Biochemist: The target is the protein component of ribonuclease P, the enzyme that trims precursor tRNAs, from an Oscillospiraceae bacterium.

Its sequence is: MKRYISIKENKDFKRLYFRGKSFVDPCFVMYVAKGKKGKTRIGITAGKKIGCAVCRNRAKRLIRAAFSSLANRITPGYDFIFVARIRMLEKKSYTIAEGMEKHLRAAGVWCEIPSD

The starting nanobody, numbered sequentially rather than by an antibody scheme, is: DVQLVESGGGLVQPGGSLRLSCAASGFTLSTYGMSWFRQAPGKEREFIGAILPYRGYTYYADSEKGRFTISRDNSKNTLYLQMNSLRPEDTAVYYCAAGEDYVSRKPSEWDYWGQGTLVTVSS

Modelled complex:
Amino acid sequence: MKRYISIKENKDFKRLYFRGKSFVDPCFVMYVAKGKKGKTRIGITAGKKIGCAVCRNRAKRLIRAAFSSLANRITPGYDFIFVARIRMLEKKSYTIAEGMEKHLRAAGVWCEIPSD
Amino acid sequence: DVQLVESGGGLVQPGGSLRLSCAASGFTLSTYGMSWFRQAPGKEREFIGAILPYRGYTYYADSEKGRFTISRDNSKNTLYLQMNSLRPEDTAVYYCAAGEDYVSRKPSEWDYWGQGTLVTVSS
């Protein structure tokens, strides 16, 4: 069962970039802001610096895999934007998830007791 | 080497206009998030606005209310801040900043900074 909804509209990306809190990781940048009650939404971008379309898609898959592995620990009601950085292509999804957890904790949206 | 050099500061009367420049070297400006900050005497650095990498979408702190406009000239690798209707409280050192692949309102999250240019708004 999906634990999150994809952000697709440009207005949501702009809102997160402008009004969200940012967290800079070696592999990605995470933006977070309050969203709709009870929902978790994520958007993912990968710029041209990442490389060709194949590389950009791989970066997005790595972020999705990492986020999905942590989704049952994320406080509902928040929107996230992840911006892929080129260094992530050298890493496994486990390493990306480790960094992601650190930033989720710092953002105050981490649940110590996982939801099933 | 990445360098950012601001220029265009000076003394201006209230109600006047000024355009600041931030010349970038060592990277392609359009591939970085870029921003302007300012620091008035005795205060912390304050976010003015930013321009996203690539598409160049801009956004501003609410306090500016359309008086300031950020733009860039990719052929000159230069960021600009157009300031209109200046007030004495706009007196500050103005800084540009650059961040690879991101923008932020927090000064501590930017990779590169210029040395700043002083703007004085006074009668």
């Amino acid at each position: 069962m999906k634990r999150y909804i994809s952000i697709k509209e440009n207005k949501d990306f702009k809102r997160l970039y402008f009004r969200g809190k940012s967290f800079v990781d070696p592999c990605f940048v995470m933006y977070v802001a309050k969203g709709k009650k009870g929902k978790t939404r994520i958007g993912i971008t990968a710029g041209k610096k990442i490389g060709c379309a194949v590389c950009r898609n791989r970066a997005k898959r790595l972020i999705r895999a990492a986020f999905s592995s942590l989704a049952n620990r994320i406080t509902p009601g928040y929107d996230f934007i992840f911006v892929a950085r080129i260094r992530m292509l050298e890493k496994k999804s486990y390493t990306i998830a480790e960094g992601m957890e650190k930033h989720l904790r710092a953002a105050g949206v981490w649940c110590e007791i996982p939801s099933d | 080497d990445v360098q950012l050099v601001e220029s265009g500061g000076g003394l201006v009367q209230p109600g006047g206009s000024l355009r600041l420049s931030c010349a970038a070297s060592g990277f392609t400006l359009s591939t970085y998030g870029m921003s302007w900050f300012r620091q008035a005497p005795g205060k912390e650095r304050e976010f003015i606005g930013a321009i996203l990498p690539y598409r160049g979408y801009t956004y501003y702190a609410d306090s500016e209310k359309g008086r300031f406009t950020i733009s860039r000239d990719n052929s000159k690798n230069t960021l600009y801040l157009q300031m209109n209707s200046l007030r004495p409280e706009d007196t500050a050192v103005y800084y540009c900043a650059a961040g690879e692949d991101y923008v932020s309102r927090k000064p501590s999250e930017w990779d590169y900074w210029g040395q700043g240019t002083l703007v004085t708004v006074s009668s």

What does the site look like?

Structural biologist: The target's helices present aromatic F13, Y17 and F18 among N10 and basic K14, R19, K48 and K49. Its strands supply S22, V24, V29, Y31, T45 and V83, and its loops G47 and R85. Every structure and effect on binding here comes from computation, not experiment.

Biochemist: In CDR2, Y57 rests against the target's K14. What's the likely effect of Y57F?

Structural biologist: Likely no real change in predicted binding. F57 touches the target's N10 and K14, so the hydroxyl seems dispensable. The starting sequence remains the working design.

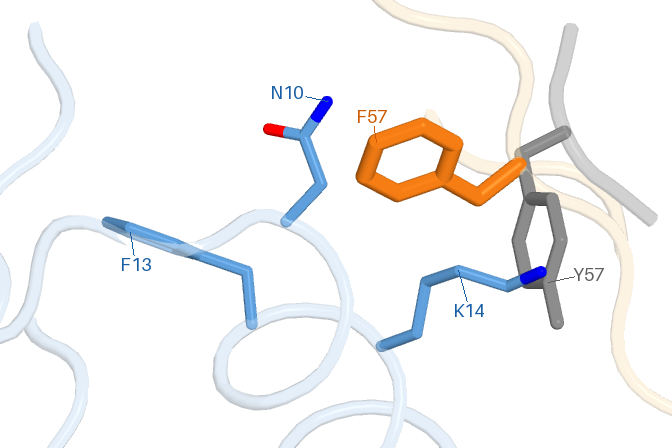
Y57F beside target N10, F13 and K14, with the old side chain gray, the new one orange and target residues blue. Each close-up shows one of several predicted models, with close polar atoms joined by dashes; the text counts only contacts that most of the models share.

Biochemist: Binder T31 hydrogen-bonds to the target's K49, Y57 touches its K14, and R105 bonds to its F18 backbone, near the like-charged R19. Would dropping T31Q/Y57Q/R105W mean missing a better binder?

Structural biologist: No, drop it; predicted binding declines. The mutant has no reliable placement on the target, and I can't single out one change.

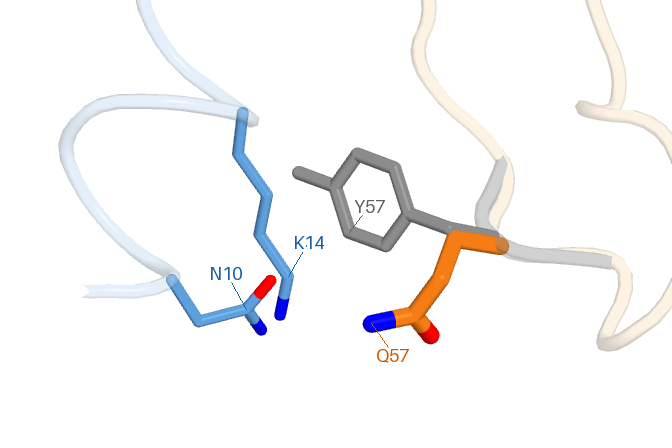
Y57Q, overlaid on the working design's pose, with target N10 and K14.

Biochemist: Consider Y54D, in CDR2, where tyrosine only grazes the target's G47, K48 and K49. Does it raise, lower or preserve binding?

Structural biologist: It preserves modelled binding and isn't kept. D54 hydrogen-bonds to the target's K48 backbone, and binder D101 gains a salt bridge to target R85, but binder T31 loses its bond to target K49. New polar contacts need not bring a net gain.

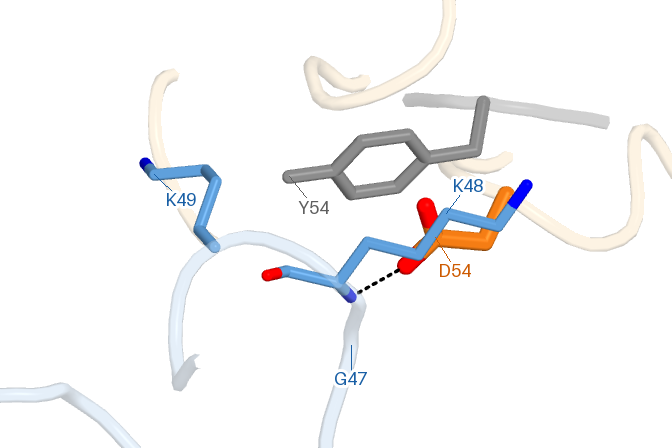
Y54D with target G47, K48 and K49.

Biochemist: In CDR3, Y102 lies against the target's V24 and V29. Would Y102L be preferred over the working design?

Structural biologist: No, the working design is predicted to bind better. The mutant finds no convincing pose. Perhaps leucine can't replace the ring's broad contact with those valines, at least in this sequence.

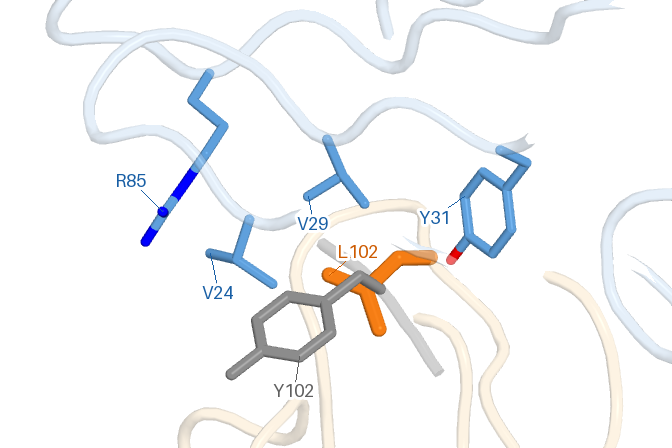
Y102L with target V24, V29, Y31 and R85.

Biochemist: S104, also in CDR3, hydrogen-bonds to the target's S22. What's the likely effect of S104Y?

Structural biologist: A predicted loss in binding. A bulky ring may not fit where serine does, though the pose is too uncertain to show that.

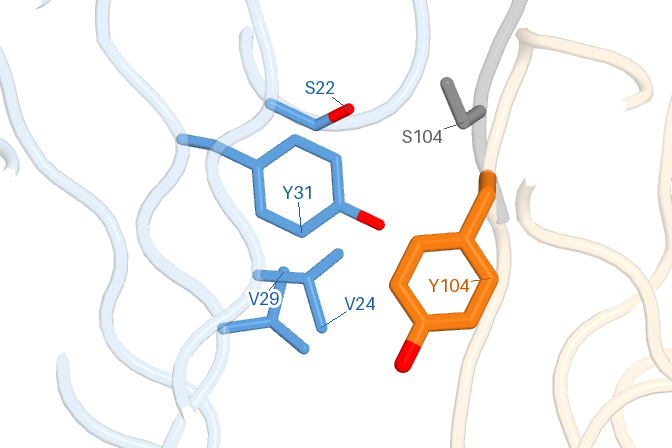
S104Y with target S22, V24, V29 and Y31.

Biochemist: E100 in CDR3 forms a salt bridge with the target's K49. If I drop E100W, am I missing a better binder?

Structural biologist: No, binding is expected to fall. No dependable pose emerges, but giving up a negative charge beside lysine is a plausible cost, as is the added bulk.

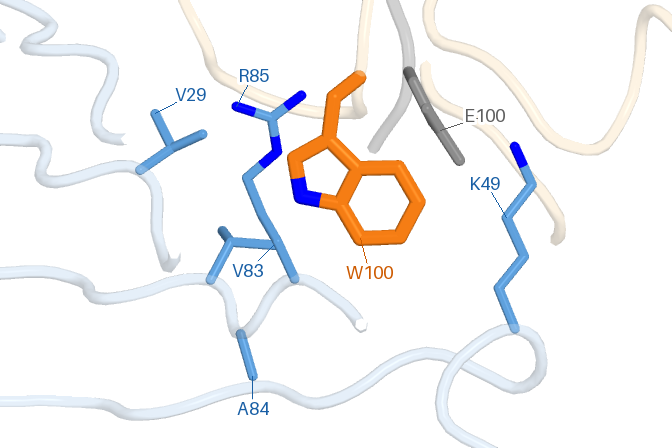
E100W, overlaid on the working design's pose, with target V29, K49, V83, A84 and R85.

Biochemist: Consider Y32F/Y54F/Y102V. Y32 in CDR1 touches the target's K49, Y54 skims its G47 to K49 stretch, and Y102 covers its V24 and V29. Does binding rise, fall or hold?

Structural biologist: It falls in the prediction, with no trustworthy pose. Shrinking residue 102 may contribute, as with Y102L, but two other hydroxyls disappear too.

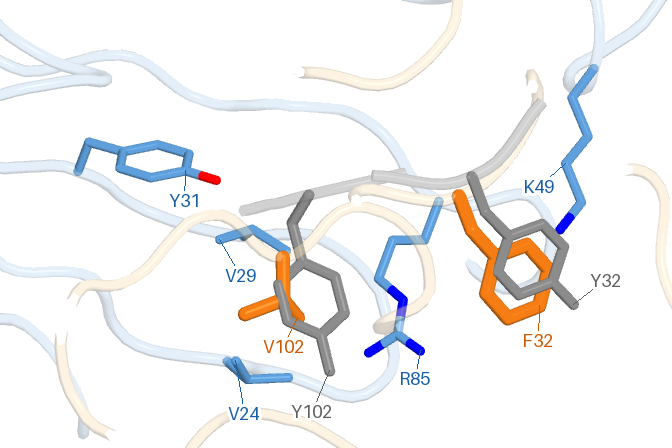
Y102V and Y32F with target V24, V29, Y31, K49 and R85.

Biochemist: In CDR2, L52 touches the target's Y17 and Y57 its K14, while G99 in CDR3 has no consistent contact. Would L52S/Y57F/G99A be preferred?

Structural biologist: Yes, it's predicted to bind better and becomes the working design. S52 still touches the target's Y17, and F57 spreads across its N10, F13, K14 and Y17. Binder R55, the T58 backbone and Y59 gain hydrogen bonds to target N10, K14 and R19 respectively, while binder T31 and S104 lose theirs.

Y57F alone is neutral, so the gain seems to need at least one companion change. A smaller residue 52 may let CDR2 settle against the helix. A99 makes no steady contact.

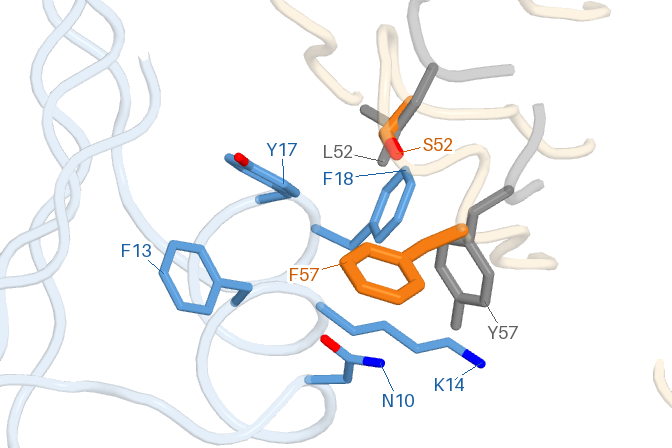
Y57F and L52S with target N10, F13, K14, Y17 and F18.

Biochemist: In CDR3, Y102 still meets the target's V24 and V29, E109 hydrogen-bonds to its S22, and K106 has no regular partner. What's the likely effect of Y102L/K106R/E109R?

Structural biologist: A large predicted gain, so all three changes carry forward. L102 sits against the target's V24 and Y31, R109 bonds to both the side chain and backbone of its S22, and binder Y54 reaches target T45. R106 has no lasting contact.

Arginine's reach and multiple hydrogen-bond donors may suit that strand, though its contribution isn't isolated. Y102L alone hurts the starting design, so either its effect depends on its surroundings or the other changes outweigh it.

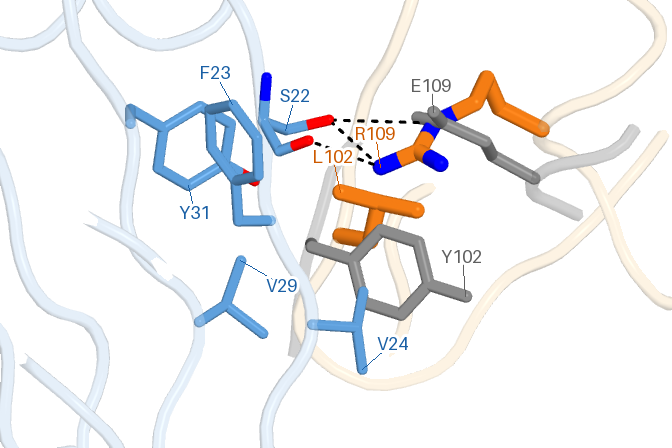
Y102L and E109R with target S22, F23, V24, V29 and Y31.

Biochemist: W110 in CDR3 makes no steady contact with the target. Would dropping W110Y mean missing a better binder?

Structural biologist: Yes, keep it; computed binding improves, making this the working design. Y110 has no steady contact either, although binder A50 now touches the target's F18. The effect may be indirect; the contacts don't really explain it.

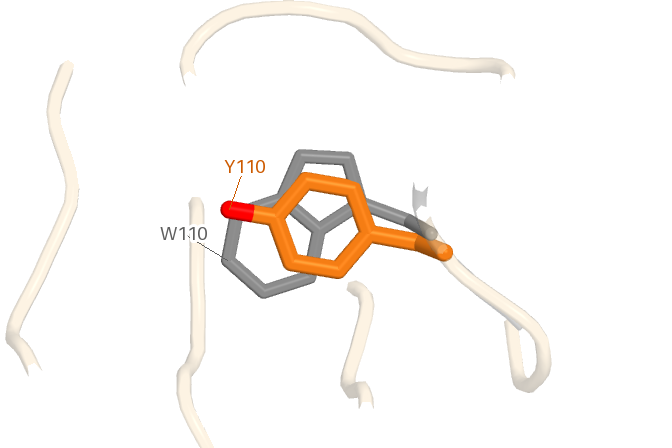
W110Y, with no target residue close enough to draw.

Biochemist: Consider Y54F/T58W/D101K. Y54 now lies against the target's T45, G47, K49 and V83. T58's backbone bonds to its K14, and D101 forms salt bridges with its K49 and R85. Is binding raised, lowered or preserved?

Structural biologist: Predicted binding is sharply lowered, with no credible pose. Putting lysine between two positive residues is an obvious suspect, but the other changes could share the blame.

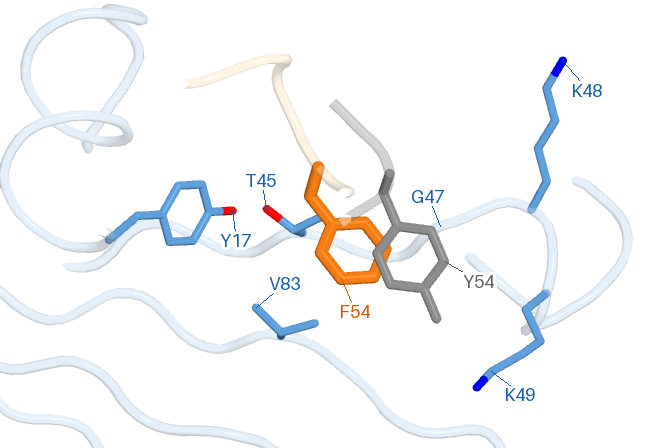
Y54F, overlaid on the working design's pose, with target Y17, T45, G47, K48, K49 and V83.

Biochemist: Binder T58 has that backbone bond, L102 touches the target's Y31, and R109 bonds to its S22. Would T58M/L102Y/R109I be preferred?

Structural biologist: No, the working design is predicted to bind far better. M58 keeps the backbone bond and Y102 returns to the target's V24 and V29, but I109 loses hold of its S22. Binder R55 also loses its bond to target N10, and D101 its bridge to target K49. Isoleucine's side chain cannot hydrogen-bond, which may explain part of the decline.

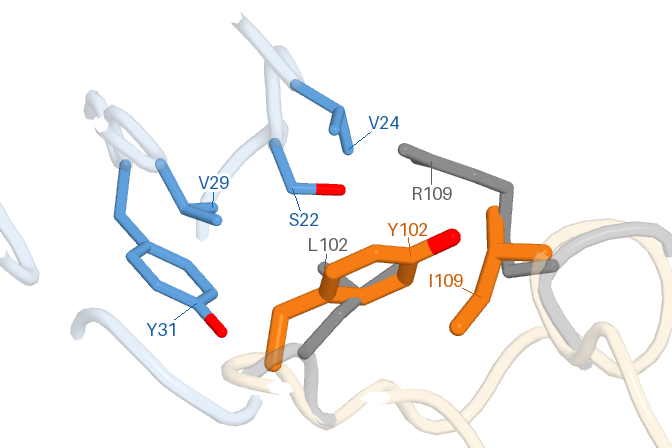
L102Y and R109I with target S22, V24, V29 and Y31.

Biochemist: S52 in CDR2 touches the target's Y17. What's the likely effect of S52I?

Structural biologist: A large loss in predicted binding. I52 touches both Y17 and F18 on the target, yet binder F57, Y54 and L102 lose their packing against target Y17, V83 and Y31 respectively. I infer that the branched side chain props the surfaces apart, costing more than its added contact earns.

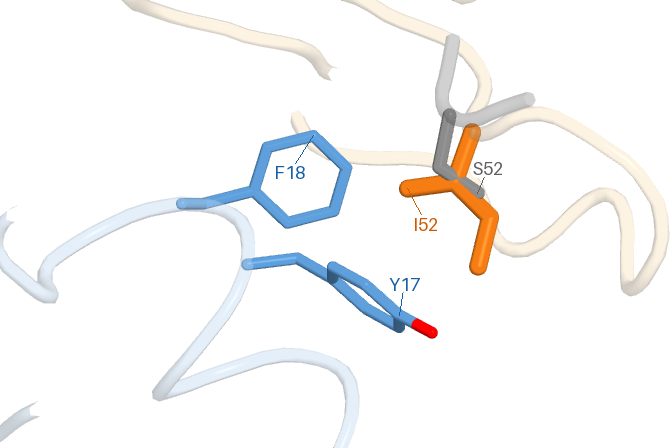
S52I with target Y17 and F18.

Biochemist: S52 meets the target's Y17, F57 spans its N10, F13, K14, Y17 and F18, and R109 bonds to its S22. Would I miss a better binder by dropping S52V/F57L/R109E?

Structural biologist: No, drop it; modelled binding declines steeply. V52 touches the target's Y17 and F18, as isoleucine does, L57 reaches only its N10 and K14, and E109 scarcely meets its S22. Crowding, a lost ring and lost hydrogen bonds could all contribute.

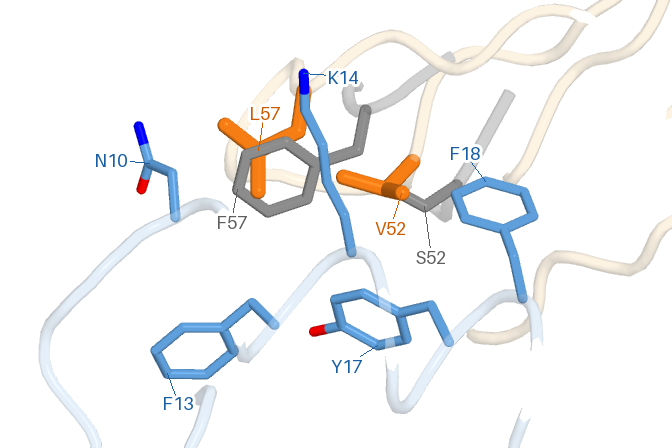
F57L and S52V with target N10, F13, K14, Y17 and F18.

Biochemist: Consider V103F. This CDR3 valine nestles against the target's Y17 and F18, and its backbone bonds to target Y31. Does the change raise, lower or preserve binding?

Structural biologist: It greatly lowers predicted binding. The mutant can't be placed with confidence; the space beside those rings probably fits valine but not phenylalanine.

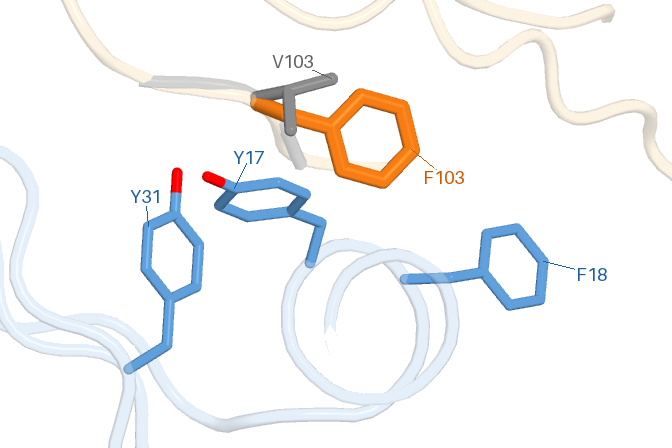
V103F with target Y17, F18 and Y31.

Biochemist: Y54 contacts the target's T45, G47, K49 and V83, T58 bonds to its K14, and D101 pairs with its K49 and R85. Would Y54H/T58W/D101Q be preferred?

Structural biologist: No, the working design is expected to bind far better, and the mutant has no reliable pose. Neutral glutamine cannot form the salt bridges. However, both mutants that remove D101 also carry T58W and alter Y54, so the charge explanation remains an inference.

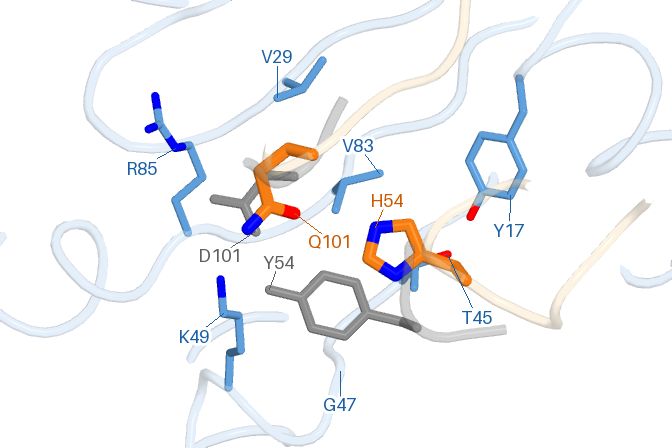
Y54H and D101Q with target Y17, V29, T45, G47, K49, V83 and R85.

Biochemist: Which design comes out best overall?

Structural biologist: The one carrying L52S/Y57F/G99A/Y102L/K106R/E109R/W110Y. It has a confidently modelled interface and is predicted to bind far better than the start.

Its sequence is: DVQLVESGGGLVQPGGSLRLSCAASGFTLSTYGMSWFRQAPGKEREFIGAISPYRGFTYYADSEKGRFTISRDNSKNTLYLQMNSLRPEDTAVYYCAAAEDLVSRRPSRYDYWGQGTLVTVSS

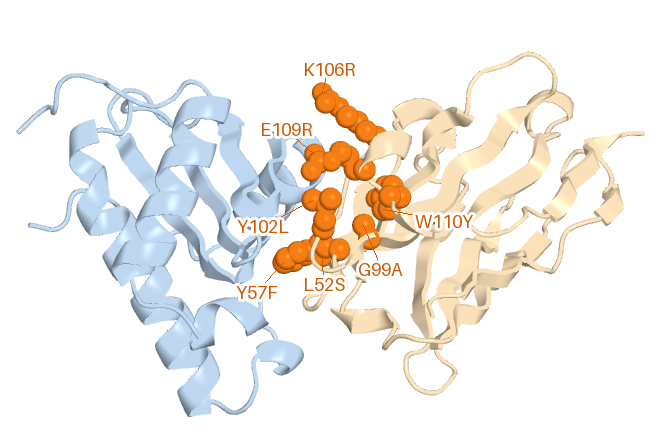
The whole final complex, with the target pale blue, the binder pale orange and side chains that differ from the start as orange spheres.

Biochemist: So what does this target want from a binder?

Structural biologist: The predictions favor a close fit around its F13, Y17 and F18. On the binder, that means a small serine at 52, an aromatic ring at 57 and a compact valine at 103, with hydrogen bonds from R55, the T58 backbone and Y59 along the same helix.

They also favor acidic binder residues at 100 and 101, facing the target's basic K49 and R85 patch, with binder Y54 packed nearby. Along the strands, the best design sets leucine 102 against target Y31 and arginine 109 against target S22, though these are supported only in combination. Tyrosine is preferred to tryptophan at 110, despite having no steady contact.

The clearest things to avoid are extra bulk at 52, 103 or 104 and tryptophan in place of the acid at 100. Less certainly, the predictions argue against giving up the charge at 101 or the hydrogen bonds at 109.